User: How does this antibody Fv sit on its target, a DUF4242 domain-containing protein from a Chloroflexota bacterium?

Target: MLFLVEASVDAANTAALDTLFDAFRRDAARAAGELVEVHVSRNLNRAYVVIEHTDGLGLEATLREQLTFESIDQVRLVGAELADVKAVRGEARFLVEWDFPPTLTMETYLARKKEKAPLYAQIPEVTFLRTYVREDMVKCLCFYDGPDSAAVCRARDIVGAPVHRLSELQGAPVNVG

Starting design: VH: QVQLQQSRAELARPGASVKMSCKASGYGFNKSIIQWVKQRPGQALEWIGYINLKLDIIKNNQKFKDKATLTADKSSSTAYMQLSSLTSDDSAVYYCARQDGLKEYWGQGTTLTVSS VL: DIVLTQSPAILSVTPGDSVSLSCRASQSIYEELHWYQQRSHESPRLLITYADILVSGIPSRFSGNGSGTDFTLNINSVETEDFGMYFCQQREELPLTFGGGTKLEIK

Structure prediction before any mutation:
């Protein structure tokens, strides 16, 4: 199972970010989980941490013993294999969040995504990398590479997917040990 | 194959209550959203509410908050709508609808007639 | 509540004509606009979902476009089975709402 942790951070303080990431890796392991990837939004001062865990039991309580964060939610990886994400040092330049409308189901989301995915060929300078979808259908997090945020917005328009928040991600290393 | 079978037409007196059913066939009822819609003769469709069976969430249009009660029985794959304190304004066809990916399935409708 | 305004209210055409039906939202609903057909004495049928996705089994003469507040349903070469009512629905925000409909009738 995969879990998304979101925390407020000072994106300008890279030394504190490295310390935080090391703490997440250590405490995820203490909870019998594994750190998958970590990202920081420069413009939102927000960290996005993905942790793999067998069943989520005790995960939040263990992390909160020494870490402060706003939320932890179960997510599903879409558009990539987990093993490949773990092998990559979390390279992504942009994150788009879409807050889901009230009647969207996981099955409908996946079908909509499959229908629209070929349209990315119309904007080859933008690369769709992967998505995390909250299992409670509150929102999704879509990761991209591309030349700038305007190109990512055009890609979202082409595939017919909303942009509620767009983040430029720092090149923070994901140390998957 | 998904089909929705709605209960028979109802004739009721003002002030009474009725409970309509919407029975689903096929797979995936427990992961679906069941919506209910009202249509008076010659008029547009009006959304009453939905049940999200995967997340156990029920939402009603505020207009129908005290009029319609939505429930479901997962073991029989049946959704229910109870209409209370009936008036002539409740005379309509009531539809249930189910999402299945990018498709949507509609019941045949249940006609309710409220007359004194 | 998000109001959907459909125009025209009535559209009289001859089979073989191509037509466009309009749906305008009172605020942005992104791509969360769905098109229904309702023939006389029938349940509604979903034609187009998410503004421009043709539902499996719906004839390719139907298409949709638009985003934000302005949406269009297109019918290329209307056939006799296409006459009836057409509704749009938004699913961006509760309560879910429908437009008032466009009646497509034979001239």
């Amino acid at each position: 199972m995969l879990f998304l942790v979101e925390a407020s951070v000072d994106a300008a303080n890279t030394a504190a970010l490295d310390t935080l990431f090391d703490a997440f890796r250590r405490d995820a392991a203490r909870a019998a989980g594994e750190l998958v990837e970590v990202h920081v939004s420069r413009n939102l001062n927000r960290a996005y941490v993905v942790i793999e865990h067998t069943d989520g039991l005790g995960l939040e309580a263990t992390l909160r013993e020494q870490l402060t964060f706003e939320s932890i939610d179960q997510v599903r990886l879409v558009g990539a294999e987990l093993a490949d994400v773990k092998a990559v040092r979390g390279e992504a330049r942009f994150l788009v969040e879409w807050d889901f409308p009230p009647t969207l189901t996981m099955e409908t989301y996946l079908a909509r995504k499959k229908e629209k995915a070929p349209l990315y060929a119309q904007i080859p300078e933008v690369t769709f990398l992967r998505t995390y979808v909250r299992e409670d259908m509150v929102k999704c997090l879509c990761f991209y590479d591309g030349p700038d945020s305007a190109a990512v917005c055009r890609a979202r328009d082409i595939v017919g997917a909303p942009v509620h928040r767009l983040s430029e991600l720092q090149g923070a290393p994901v140390n998957v040990g | 194959q998904v089909q929705l079978q709605q209960s028979r037409a109802e004739l009721a007196r003002p002030g009474a209550s009725v409970k309509m059913s919407c029975k689903a066939s096929g797979y995936g009822f427990n992961k679906s959203i069941i919506q209910w819609v009202k249509q008076r003769p010659g008029q547009a469709l009006e959304w009453i509410g939905y049940i999200n069976l995967k997340l156990d969430i029920i939402k009603n249009n505020q207009k129908f908050k005290d009029k319609a009660t939505l429930t479901a029985d997962k073991s029989s794959s049946t959704a229910y709508m109870q209409l209370s304190s009936l008036t002539s304004d409740d005379s309509a066809v009531y539809y249930c609808a189910r999402q299945d990916g990018l498709k949507e399935y509609w019941g045949q409708g249940t006609t309710l007639t409220v007359s004194s | 509540d998000i109001v959907l305004t459909q125009s025209p209210a009535i559209l009289s055409v001859t089979p073989g004509d191509s037509v466009s039906l309009s749906c305008r939202a009172s605020q942005s609903i992104y791509e969360e606009l769905h098109w229904y057909q309702q023939r006389s004495h029938e349940s509604p049928r979903l034609l187009i979902t998410y503004a421009d996705i043709l539902v499996s089994g719906i004839p390719s003469r139907f298409s949709g476009n638009g985003s934000g507040t302005d949406f269009t349903l297109n019918i290329n070469s209307v056939e006799t089975e296409d006459f009836g009512m057409y509704f749009c629905q938004q699913r961006e925000e509760l309560p879910l709402t429908f437009g008032g409909g466009t009646k497509l009738e034979i001239k």

Reply: All structures and outcomes here are computed, not measured. Numbering is sequential along each chain; H: and L: mark heavy and light chains, and target residues have no prefix.

H:I33, H:Y50, L:L94 and L:L96 grip the P101–T105 loop. CDR-H3 and CDR-L2 cover the adjoining helix, where L:E32 and L:D52 form salt bridges with R112 and K116. CDR-L1 reaches P162, and CDR-H2 reaches D136.

User: L:Y30 packs against P162 and hydrogen-bonds to H164, while L:E92 grazes P101, P102 and H164. Verdict on L:Y30→N/L:E92→Y?

Reply: Predicted to be highly detrimental. No reliable binding arrangement emerges, so contacts cannot show which replacement is responsible.

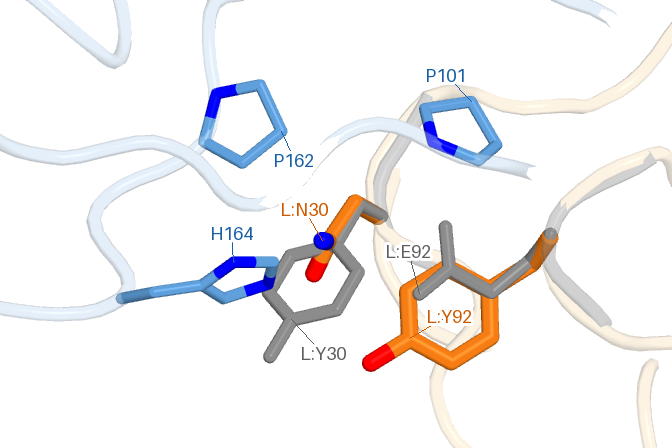
L:Y30→N/L:E92→Y overlaid on the reference pose near P101, P162 and H164, with old side chains gray, new ones orange and target residues blue. Throughout, dashed lines are the polar contacts of just the one model drawn; the text counts only contacts that most of the models share.

User: H:Y50 bonds to the P102 backbone and rests on T103; L:E32 touches P101 and pairs with R112. Does H:Y50→S/L:E32→V improve on the reference, our best design so far?

Reply: No, a large predicted step backward, without a dependable pose. Serine probably cannot reach as far, and valine cannot form a salt bridge.

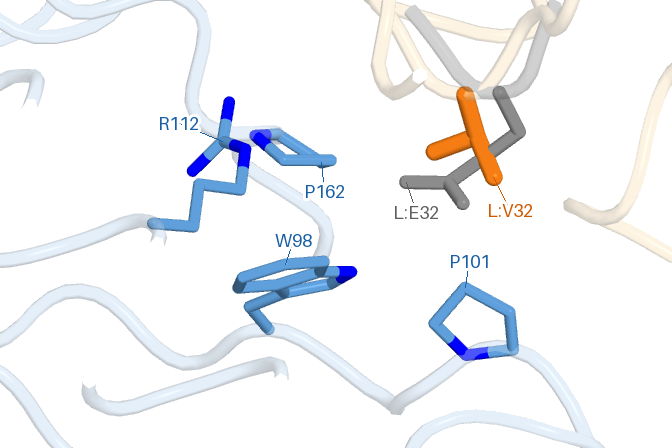
L:E32→V beside W98, P101, R112 and P162.

User: H:L102 lies against A111 and R112, and L:E92 is peripheral. Would H:L102→V/L:E92→D be a stronger or weaker candidate?

Reply: Much weaker, the prediction suggests, with placement again uncertain. Both side chains shorten, perhaps costing reach.

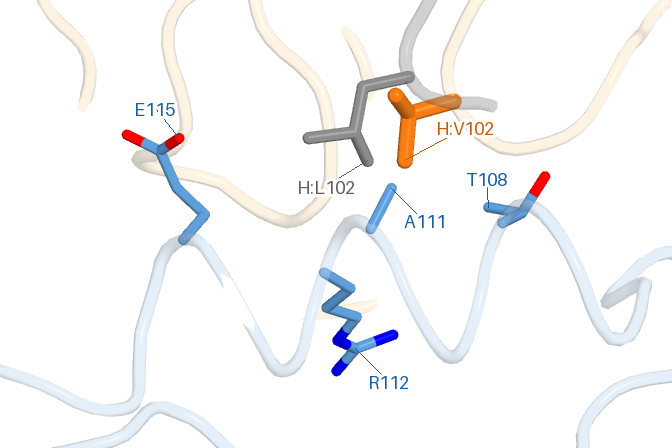
H:L102→V overlaid on the reference pose near T108, A111, R112 and E115.

User: In CDR-L1, L:Y30 meets P162 and H164, and L:E31 meets G160. Verdict on L:Y30→N/L:E31→Q?

Reply: Beneficial in the model, making this the reference. L:N30 keeps P162 but releases H164, and L:Q31 brushes R112, K116 and G160. The contacts do not explain the gain, though asparagine alone evidently does not doom a design.

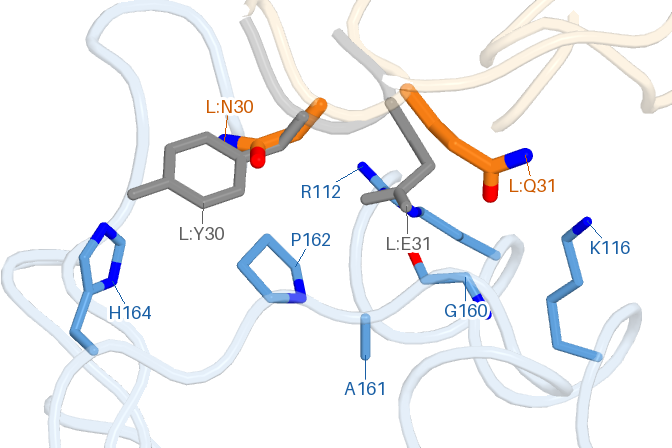
L:Y30→N/L:E31→Q near R112, K116, G160, P162 and H164.

User: L:E32 holds P101 and R112, while CDR-L3's L:R91 skims P101–T103. Is L:E32→D/L:R91→E an improvement?

Reply: No, it is predicted to be roughly equal, so the reference stays. The shorter L:D32 loses the salt bridge, while L:E91 hydrogen-bonds to T103. These effects may cancel.

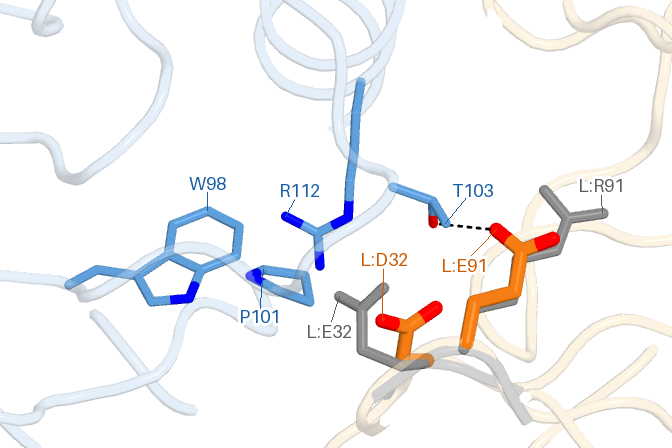
L:E32→D/L:R91→E among W98, P101, T103 and R112.

User: H:L55 leans on D136, and L:R91 only skirts the T103 loop. Stronger or weaker with H:L55→R/L:R91→E?

Reply: Stronger, by prediction, and both replacements carry forward. H:R55 still packs on D136 and adds hydrogen bonds to the E135 and D136 backbone, while L:E91 bonds to T103. H:K54 also leaves the like-charged R76. Arginine's length and hydrogen-bond donors plausibly suit this acidic loop.

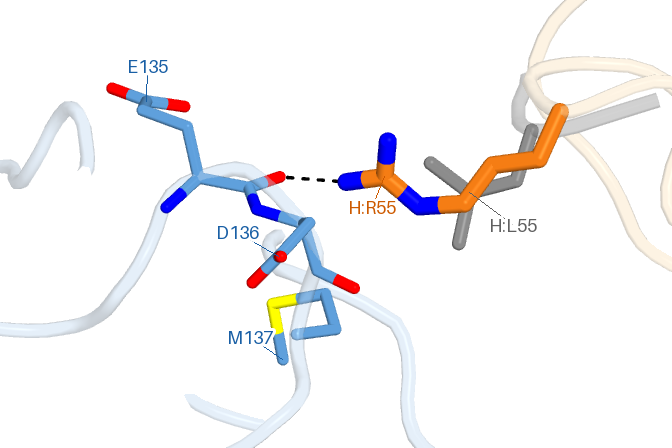
H:L55→R beside E135, D136 and M137.

User: H:I33 spans T103 and T105, and L:L94 covers P102. Verdict on H:I33→V/L:L94→Q?

Reply: Strongly detrimental, as modelled. H:V33 loses T105, L:Q94 scarcely reaches P102, and light-chain packing on P101 and P162 lapses. Despite new hydrogen bonds elsewhere, this loop seems to want snug nonpolar cover.

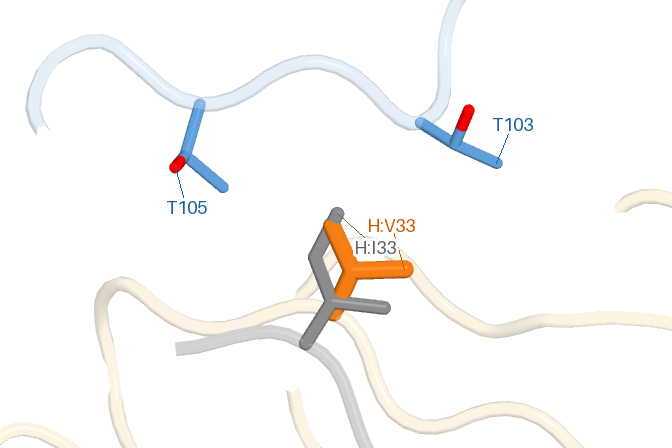
H:I33→V beside T103 and T105.

User: H:R55 bonds to the E135–D136 backbone, and L:N30 touches P162. Does restoring the originals, H:R55→L/L:N30→Y, beat the reference?

Reply: No, the prediction is far worse. L:Y30 regains H164 and bonds to the V163 backbone, but H:L55 merely packs on D136, and L:E32 slips off P101. Losing arginine's hydrogen bonds may contribute.

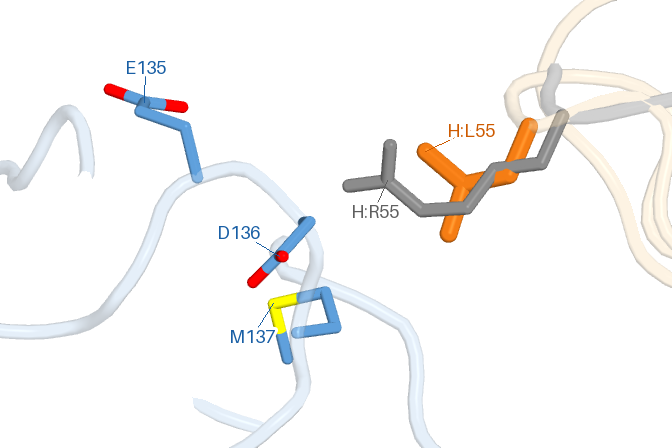
H:R55→L beside E135, D136 and M137.

User: With H:R55 on the acidic loop and H:L102 on A111 and R112, is H:R55→S/H:L102→M stronger or weaker?

Reply: Weaker, the model suggests. Methionine preserves the helix contacts, whereas serine makes no lasting contact, making position 55 the likelier cause.

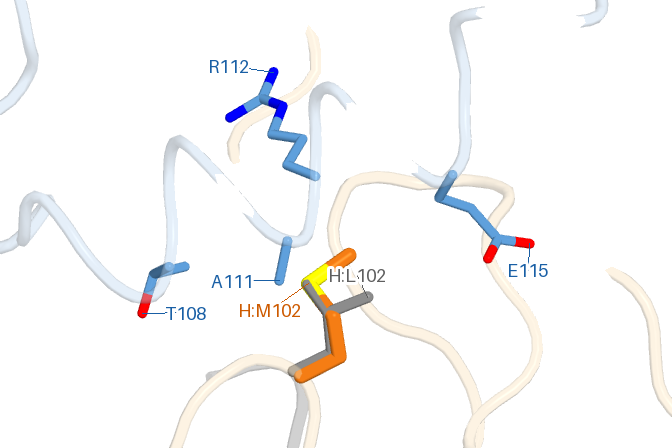
H:L102→M facing T108, A111, R112 and E115.

User: L:Y50 rests on T108 and R112, and H:R55 holds E135 and D136. Verdict on H:R55→V/L:Y50→F?

Reply: Predicted to be detrimental. Phenylalanine keeps the same packing, but valine loses hold of the target. Reach at position 55 again looks important, though the missing tyrosine hydroxyl could also matter.

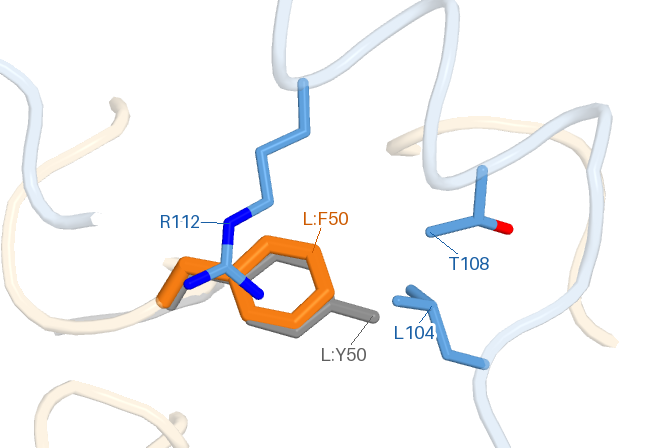
L:Y50→F beside L104, T108 and R112.

User: L:Q31 lightly touches R112, K116 and G160; L:I53 packs against E115 and K116. Is L:Q31→E/L:I53→N an improvement?

Reply: No, a major predicted setback, with no trustworthy pose. The starting design tolerates L:E31, so suspicion falls more on losing isoleucine's nonpolar surface against the helix.

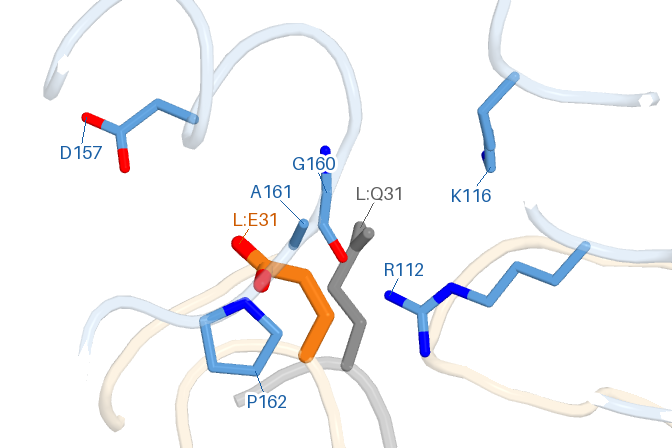
L:Q31→E near R112, K116, D157, G160 and P162.

User: The H:G101 backbone bonds to T108, while H:E104 has no persistent target contact. Stronger or weaker with H:G101→P/H:E104→R?

Reply: Stronger in the prediction, and it becomes the reference. H:P101 trades that bond for packing on E107, and H:R104 stays off the target. H:K54 now pairs with E107, H:D100 no longer sits near that like charge, and H:Q99 bonds to the T103 backbone, although H:R55 releases E135 and H:L102 leaves R112. Proline may stiffen CDR-H3 and arginine may offset its acidity; their shares are unresolved.

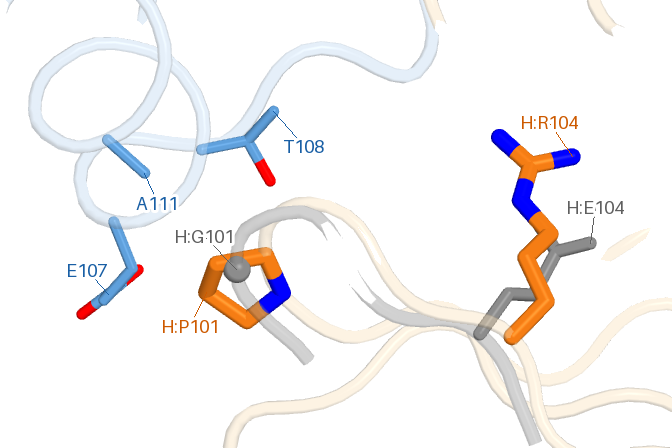
H:G101→P/H:E104→R with E107, T108 and A111.

User: L:Y50 covers T108 and R112, and L:E92 grazes P101 and P102. Verdict on L:Y50→N/L:E92→M?

Reply: Highly detrimental, by prediction. L:N50 hydrogen-bonds to R112 but abandons T108, while L:M92 remains marginal. A small amide probably cannot replace the ring's broad surface, although position 92 may share the blame.

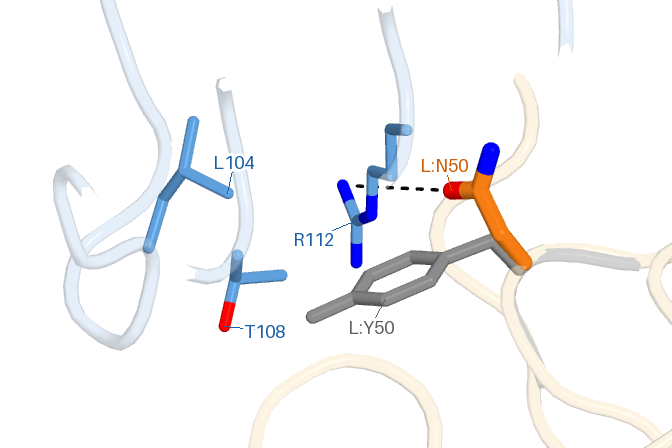
L:Y50→N beside L104, T108 and R112.

User: H:P101 sits on E107, and L:E32 engages P101 and R112. Does H:P101→Q/L:E32→W improve on the reference?

Reply: No, a predicted step backward. H:Q101 touches E107 and A111 and restores the T108 backbone bond, and L:W32 packs against W98, P101 and R112. Yet the salt bridges from L:E32 and H:K54 disappear, and the added packing apparently cannot compensate.

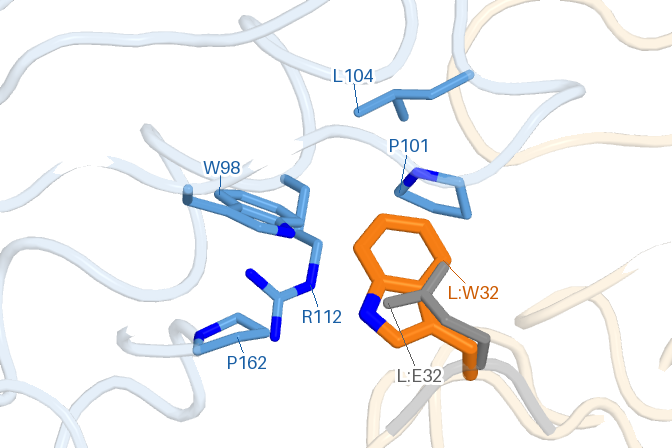
L:E32→W among W98, P101, L104, R112 and P162.

User: Which design is best overall, and what does this target want?

Reply: The best carries H:L55→R/H:G101→P/H:E104→R/L:Y30→N/L:E31→Q/L:R91→E. It is predicted to be far better than the start, with a confidently modelled interface.

Final design: VH: QVQLQQSRAELARPGASVKMSCKASGYGFNKSIIQWVKQRPGQALEWIGYINLKRDIIKNNQKFKDKATLTADKSSSTAYMQLSSLTSDDSAVYYCARQDPLKRYWGQGTTLTVSS VL: DIVLTQSPAILSVTPGDSVSLSCRASQSINQELHWYQQRSHESPRLLITYADILVSGIPSRFSGNGSGTDFTLNINSVETEDFGMYFCQQEEELPLTFGGGTKLEIK

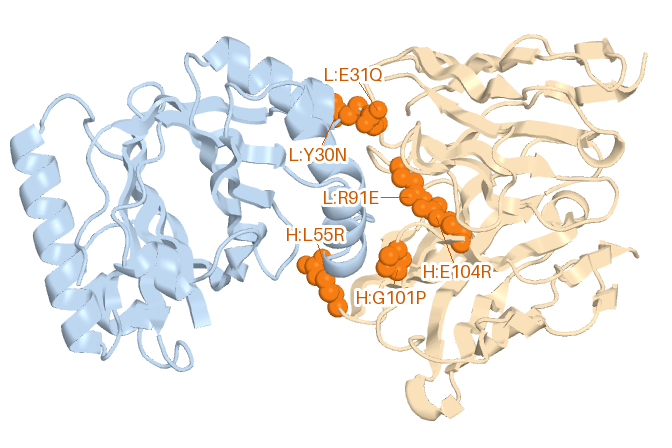
The final complex, with the target pale blue, the binder pale orange and side chains differing from the start as orange spheres.

Replacements come in pairs, so individual roles are inferred. On the P101–T105 loop, the predictions favor nonpolar packing from H:I33 and L:L94, with hydrogen bonds from H:Y50, H:Q99 and L:E91. Along the helix, they favor an aromatic ring at L:50, nonpolar side chains at H:102 and L:53, and H:P101 accompanied by H:R104.

They also favor complementary charges: L:E32 with R112, L:D52 with K116, and H:K54 with E107. At the edges, a long hydrogen-bond donor like H:R55 suits D136, and L:N30, alongside L:Q31, suffices at P162.

They disfavor shortening the packing residues or H:R55, making nonpolar contacts polar, and trading salt bridges for bulk.